# Mutating a minibinder against phosphoribosyl-AMP cyclohydrolase

The target is phosphoribosyl-AMP cyclohydrolase from Haloquadratum walsbyi.

Target sequence: MTDDAVTGSQDDAEIEIRFNSDGLVPAIAQDADSGEVLMLAYVSPTALKRTRETGQAHYYSRSREELWKKGETSGHTQHIREIRADCDADTILYLVEQTGGACHTGHQSCFYRTLDGTEVTERVFDPETVYE

Starting binder sequence: GSLKMMKELVKIFEKILKRVKNPLLKILFRQFVSIAKQAMKENNKKGMYLQVKELLKYDPEDIEKELSKEEIEEIKEKTEEILNQ

Predicted structure:
Amino acid sequence: MTDDAVTGSQDDAEIEIRFNSDGLVPAIAQDADSGEVLMLAYVSPTALKRTRETGQAHYYSRSREELWKKGETSGHTQHIREIRADCDADTILYLVEQTGGACHTGHQSCFYRTLDGTEVTERVFDPETVYE
Amino acid sequence: GSLKMMKELVKIFEKILKRVKNPLLKILFRQFVSIAKQAMKENNKKGMYLQVKELLKYDPEDIEKELSKEEIEEIKEKTEEILNQ
């Protein structure tokens, strides 16, 4: 009831994400409906800005040194339902509506196998027909 | 060398931050200032270079609405100098 902050700027009240010295933070993508953890990737300031502007998840590839929109070529996009920050603001969570599967291997989640190599989920699409 | 160029880049970002109207661009430049300060503490210049490069590649329309061509060129020049130092 008394939480009416008459502030001079809304951006001053926003959580300040603590990017590391490479300008990156880890981001977890979680299916907003099932609760399934889909993948972990890295996000730059530019990727986060584009994600917020478009409502579509963008990440930063450390190996390619470039921003990428999840599913741009495959159509397996991640529509943002909500973005959360962890308690230290050095990790973010994308709650997403996943079109298709999140992993290039054909699985819904990139976390489809145990550490000893046992697969615990099935492929949900044929990666040969999607990624070539 | 690289520390001096990073300090100059921070000053440019802070000046821009004070007048930029786009809320997401304000947040972005705050983030760049924070990253640059952390990078100077860790002597890590490559991260800043990569993030400025991505900004200019993927958000030129937003940048051009609020920054002059002279400011954009100054950012490019200082960023390149960071890697060469």

All structures and binding outcomes described here are computational predictions, not measurements.

## Helix 3 and the surface around target T46 and L67

The first variant combines K57R and Y58F in the binder's helix 3, and predicted affinity rises. R57 keeps the salt bridge that lysine makes with target E66. F58, like tyrosine, rests against target L67 and hydrogen bonds through its backbone to target R50, but the hydrogen bond to the L67 backbone disappears along with the hydroxyl. That bond seems dispensable, although neither mutation can be credited separately. Both are carried forward in the incumbent, the best design so far.

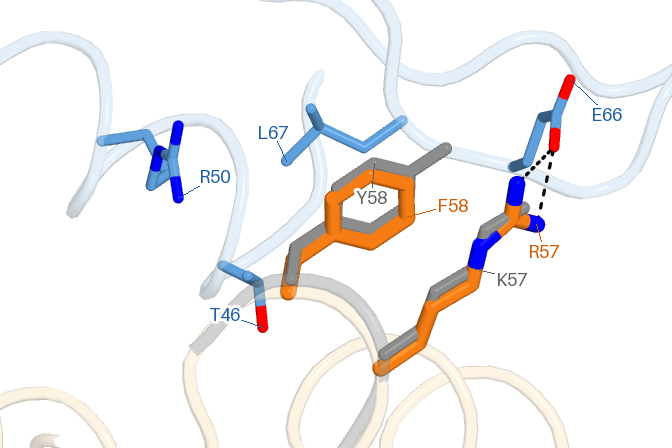
Binder mutations K57R and Y58F with target T46, R50, E66 and L67; old side chains are gray, new ones orange and target residues blue. Each close-up shows one of several predicted models, with close polar atoms joined by dashes; the text follows the consensus of the predictions, so the two can differ.

Next comes L55F, also in helix 3, which raises predicted affinity. Leucine and phenylalanine both only graze target T46, so the contacts do not explain the gain. The larger ring might improve packing within the binder. F55 joins the incumbent.

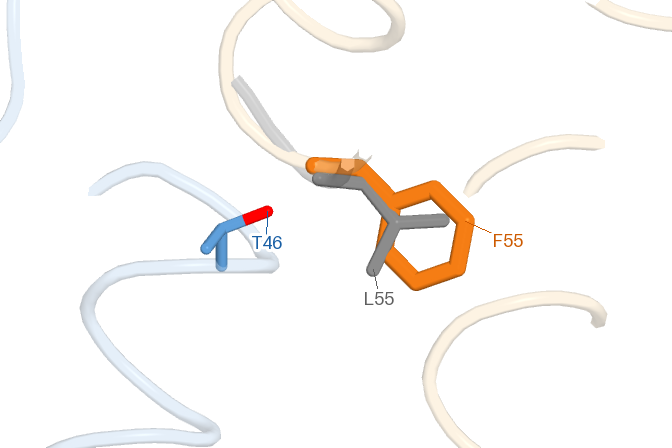
Binder mutation L55F beside target T46.

## Helix 2 against the target helix from P45 to E53

With L28Y in the binder's helix 2, predicted affinity falls sharply. L28 lies against target P45 and K49, whose ring and long carbon chain offer good surfaces for a nonpolar partner. The tyrosine variant cannot be placed reliably on the target. A plausible reading is that its long, hydroxyl-tipped ring does not fit the space leucine fills. The incumbent keeps L28.

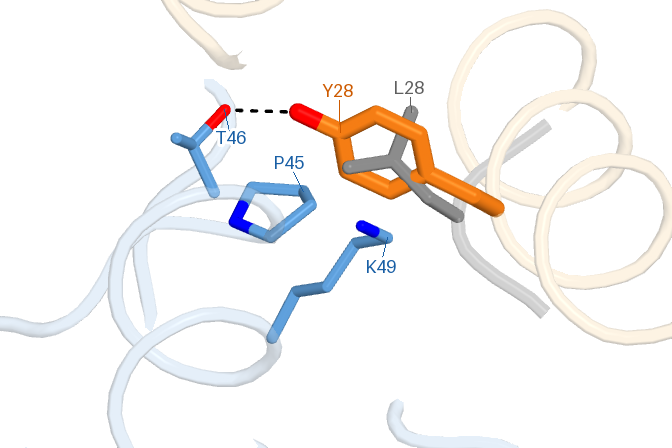
Binder mutation L28Y with target P45, T46 and K49.

Pairing L25I with R30N in the same helix brings a large fall in predicted affinity. I25 still touches target K49, while N30 has no lasting contact where arginine brushes target E16. Nearby, binder L28 loses its packing against target K49. Isoleucine and asparagine both favor helices less than the residues they replace, so either could disturb this segment. Neither is kept.

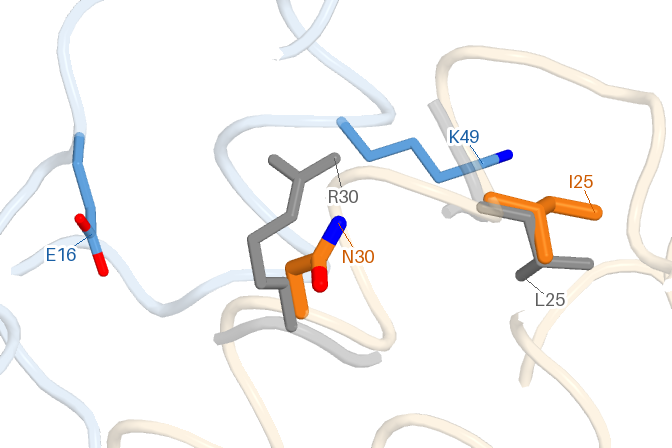
Binder mutations L25I and R30N with target E16 and K49.

Farther along helix 2, F32S makes predicted affinity fall steeply. F32 sits against target P45, a favorable pairing of an aromatic ring with proline. Serine is small and polar, and the variant has no dependable modelled position on the target. Losing the ring probably removes nonpolar cover from the proline and may also loosen the binder's fold. F32 stays.

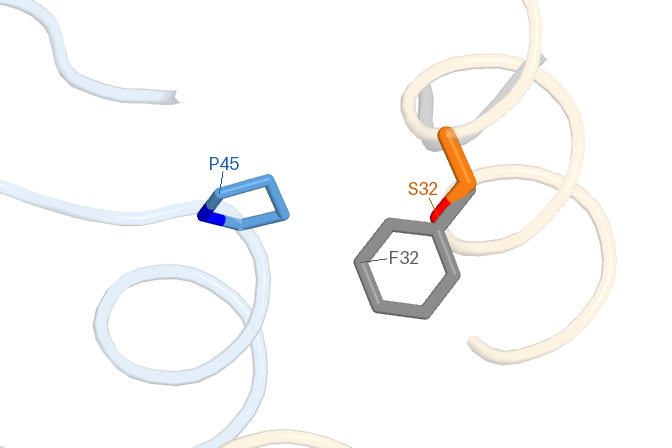
Binder mutation F32S next to target P45.

The next variant carries L24I in helix 2, and predicted affinity falls far below the incumbent's. Leucine spans target K49, R52 and E53, whereas isoleucine reaches only K49. That lysine also loses its packing with binder L28 and its salt bridge with binder D62. Because leucine and isoleucine are isomers, shape is the likely cause: isoleucine branches right beside the backbone, at the beta carbon, and carries less bulk at its tip. L24 is retained.

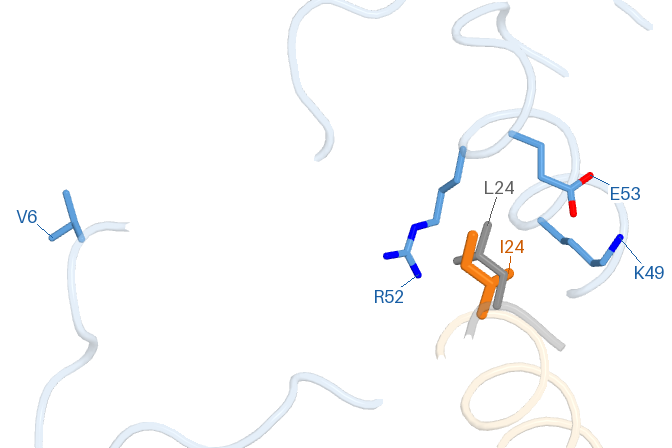
Binder mutation L24I among target V6, K49, R52 and E53.

## Helix 3 and the loop leading into it

F55Y adds a hydroxyl to the ring in helix 3, and predicted affinity falls. Y55 presses against target T46, which phenylalanine only skims, and binder N44 gains a hydrogen bond to the backbone of target S21. These additions do not account for the decline, though partly burying a hydroxyl may carry a cost. More contact need not mean a better prediction, and F55 remains.

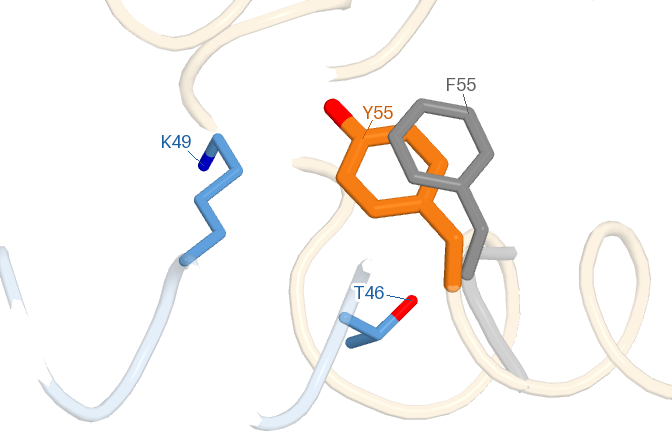
Binder mutation F55Y with target T46 and K49.

When N44H in the loop is combined with G47Y in helix 3, predicted affinity falls heavily. In the incumbent, N44 hydrogen bonds to target S21 and D22, and binder G47 lies just within reach of the same residues. No trustworthy bound arrangement emerges for the variant. Histidine may miss asparagine's bonding geometry, or tyrosine may crowd a spot that glycine leaves open. The effects cannot be separated, and both mutations are dropped.

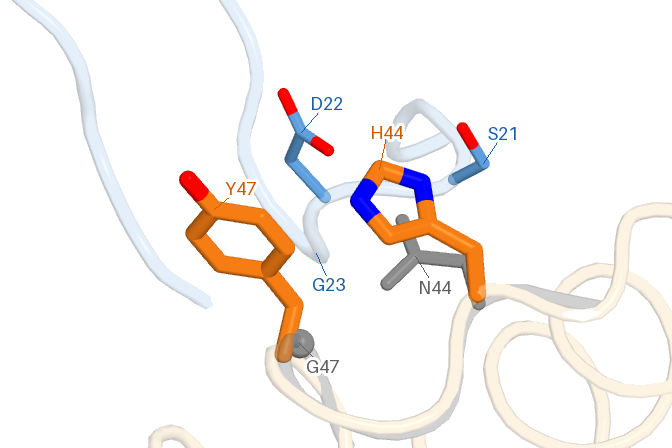
Binder mutations N44H and G47Y with target S21, D22 and G23.

E54T, in helix 3, sends predicted affinity sharply down. E54 lies against target T46, Y60 and L67 and hydrogen bonds to the L67 backbone. With threonine, the binder's placement becomes uncertain. A glutamate carboxylate is a good acceptor for a backbone NH, and the short, branched threonine probably cannot stand in for it. The incumbent is unchanged.

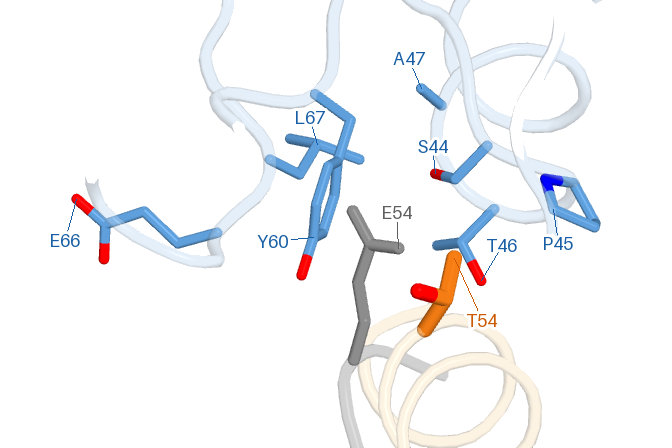
Binder mutation E54T, with the variant laid onto the earlier design's pose, among target residues including T46, Y60 and L67.

## Around target K49, E53 and E14

Back in helix 2, the variant L24V shows a large fall in predicted affinity. Valine keeps contact with target K49 but gives up R52 and E53. A new hydrogen bond from binder N44 to the target S21 backbone and new packing of binder F58 against target T46 do not compensate. Valine and isoleucine lose the same partners at this position, which suggests that leucine's reach matters.

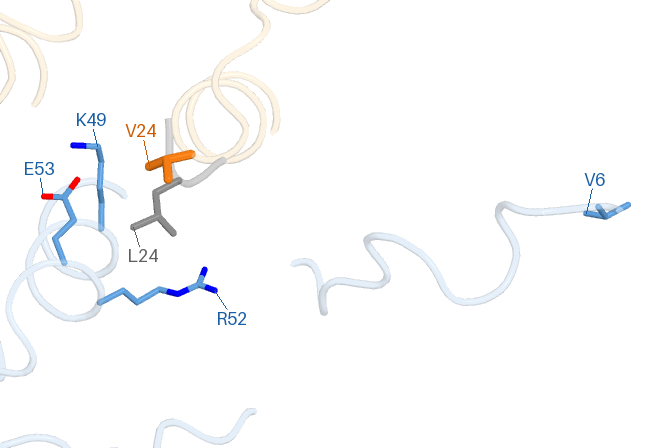
Binder mutation L24V with target V6, K49, R52 and E53.

D62E lengthens an acidic side chain in helix 4, and predicted affinity falls. Either residue forms a salt bridge with target K49 while sitting near the negative charge of target E53. Binder F58 gains contact with target T46 and R50, so the contacts offer no clear reason for the loss. The more flexible glutamate may simply cost more to hold in place. D62 is kept.

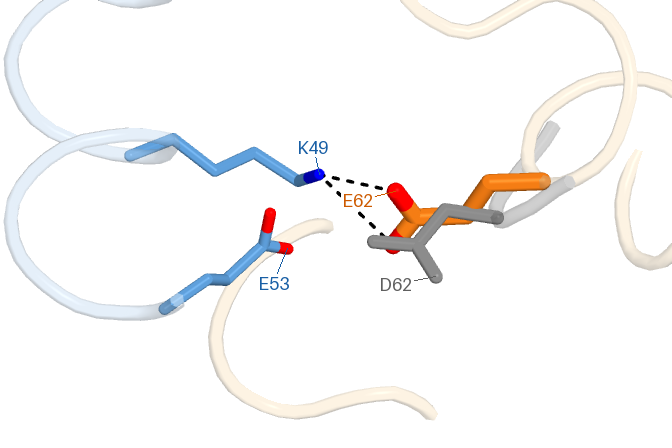
Binder mutation D62E near target K49 and E53.

Together, I27E in helix 2 and F55L in helix 3 lower predicted affinity. I27 leans on target E14, and glutamate replaces that packing with a close approach of like charges. L55 grazes target T46 much as phenylalanine does. Since F55L undoes an earlier gain, it could explain the fall by itself, and any added harm from repulsion remains an inference. The incumbent retains I27 and F55.

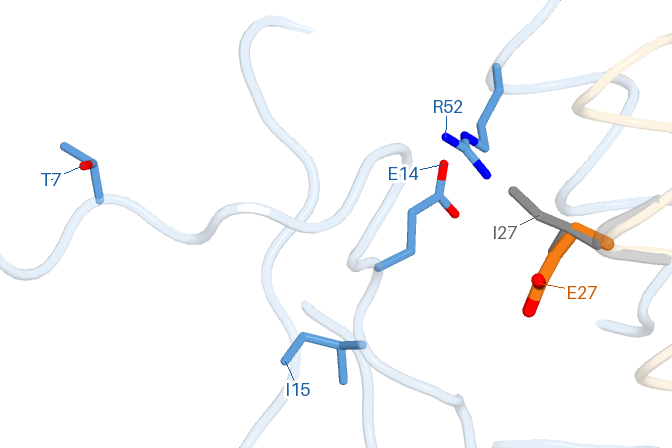
Binder mutation I27E with target T7, E14, I15 and R52.

Another variant joins L24E in helix 2 to N44K in the following loop, and predicted affinity falls by a wide margin. The incumbent has L24 against target K49, R52 and E53, and N44 bonded to target S21 and D22, but the variant finds no convincing position. Both new charges have possible partners nearby, yet those attractions may be poor substitutes for nonpolar packing and well-aimed hydrogen bonds. Either mutation could be responsible, and neither is adopted.

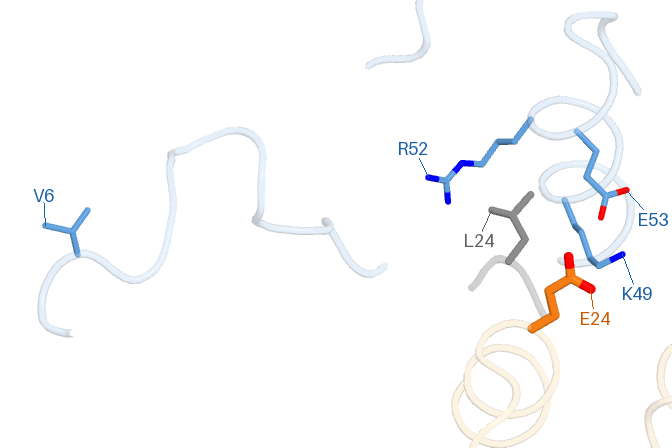
Binder mutation L24E beside target V6, K49, R52 and E53.

## Helix 3 and the loop toward helix 4

With E54Q in helix 3, predicted affinity falls steeply. Glutamine is nearly the size of glutamate, yet it holds no stable contact with the target, losing the packing against target T46, Y60 and L67 and the hydrogen bond to the L67 backbone. Taken with E54T, this suggests that length is not enough and the carboxylate itself matters. E54 stays.

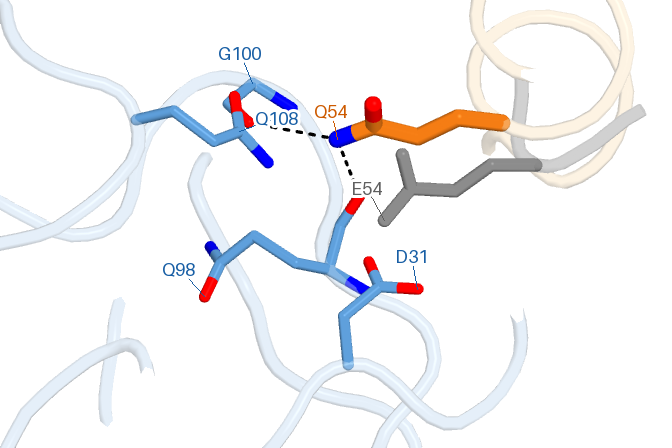
Binder mutation E54Q, with the old binder laid onto the new pose, and target D31, Q98, G100 and Q108.

With D59S in the loop after helix 3, predicted affinity rises sharply. In the incumbent, D59 forms a salt bridge with target K49 but lies close to the like-charged target E53. Serine has neither interaction and only brushes target T46. Removing the charge probably relieves repulsion and the cost of stripping water from a carboxylate, while binder D62 still pairs with the lysine. This variant becomes the incumbent.

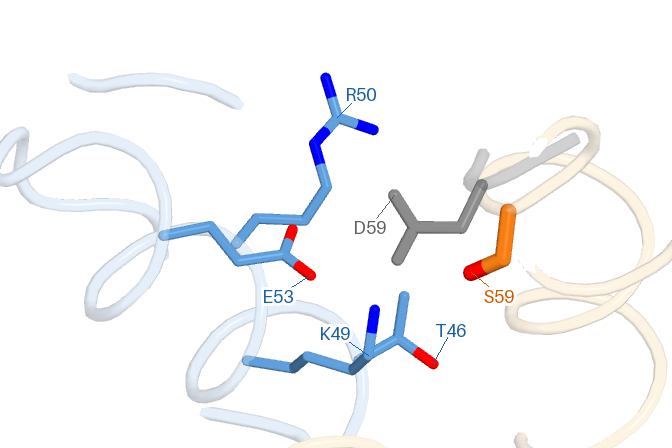
Binder mutation D59S with target T46, K49, R50 and E53.

F58M, in helix 3, produces a large fall in predicted affinity. Phenylalanine rests on target L67, whereas methionine settles against target T46 and R50. The salt bridges from binder R57 to target E66 and from binder D62 to target K49 disappear, although D62 also escapes the nearby charge of target E53. The rigid ring may hold this part of the binder in register in a way a flexible chain cannot. F58 is retained.

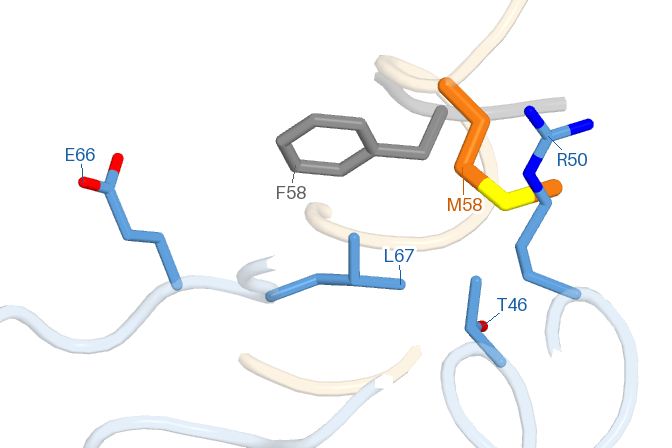
Binder mutation F58M with target T46, R50, E66 and L67.

## The interface as a whole

The best design overall carries L55F, K57R, Y58F and D59S. Its predicted affinity is far above that of the starting binder, and its interface is modelled with confidence.

Final binder sequence: GSLKMMKELVKIFEKILKRVKNPLLKILFRQFVSIAKQAMKENNKKGMYLQVKEFLRFSPEDIEKELSKEEIEEIKEKTEEILNQ

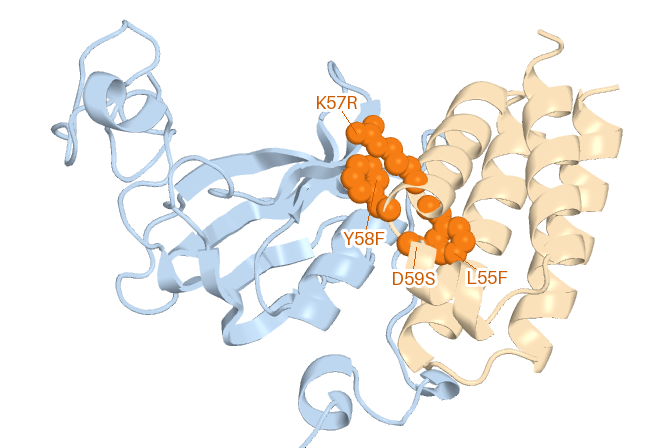
The whole final complex, with the target pale blue, the binder pale orange and side chains that differ from the start as orange spheres.

The predictions favor a closely fitted nonpolar face on binder helix 2. It calls for leucine at 24 to span target K49, R52 and E53, leucine at 28 against target P45 and K49, and phenylalanine at 32 on that same proline. Binder Q31 and I35 extend this face to target F19, though no variant tests them.

On binder helix 3, the predictions favor glutamate at 54, which in the final model hydrogen bonds to target S44 and the L67 backbone, along with phenylalanine at 55 and 58. A small neutral serine suits binder position 59, and aspartate at 62 supplies the salt bridge to target K49. The best design also keeps binder N44 bonded to target S21 and D22 and binder R57 paired with target E66, although neither position is mutated alone.

The changes to avoid, by these predictions, are beta-branched residues at binder position 24, tyrosine at 28 or 55, serine at 32, loss of the carboxylate at 54, methionine at 58 and a longer acid at 62. An acid at 59 is also disfavored despite its salt bridge, so each charge is best judged against all of its neighbors on the target.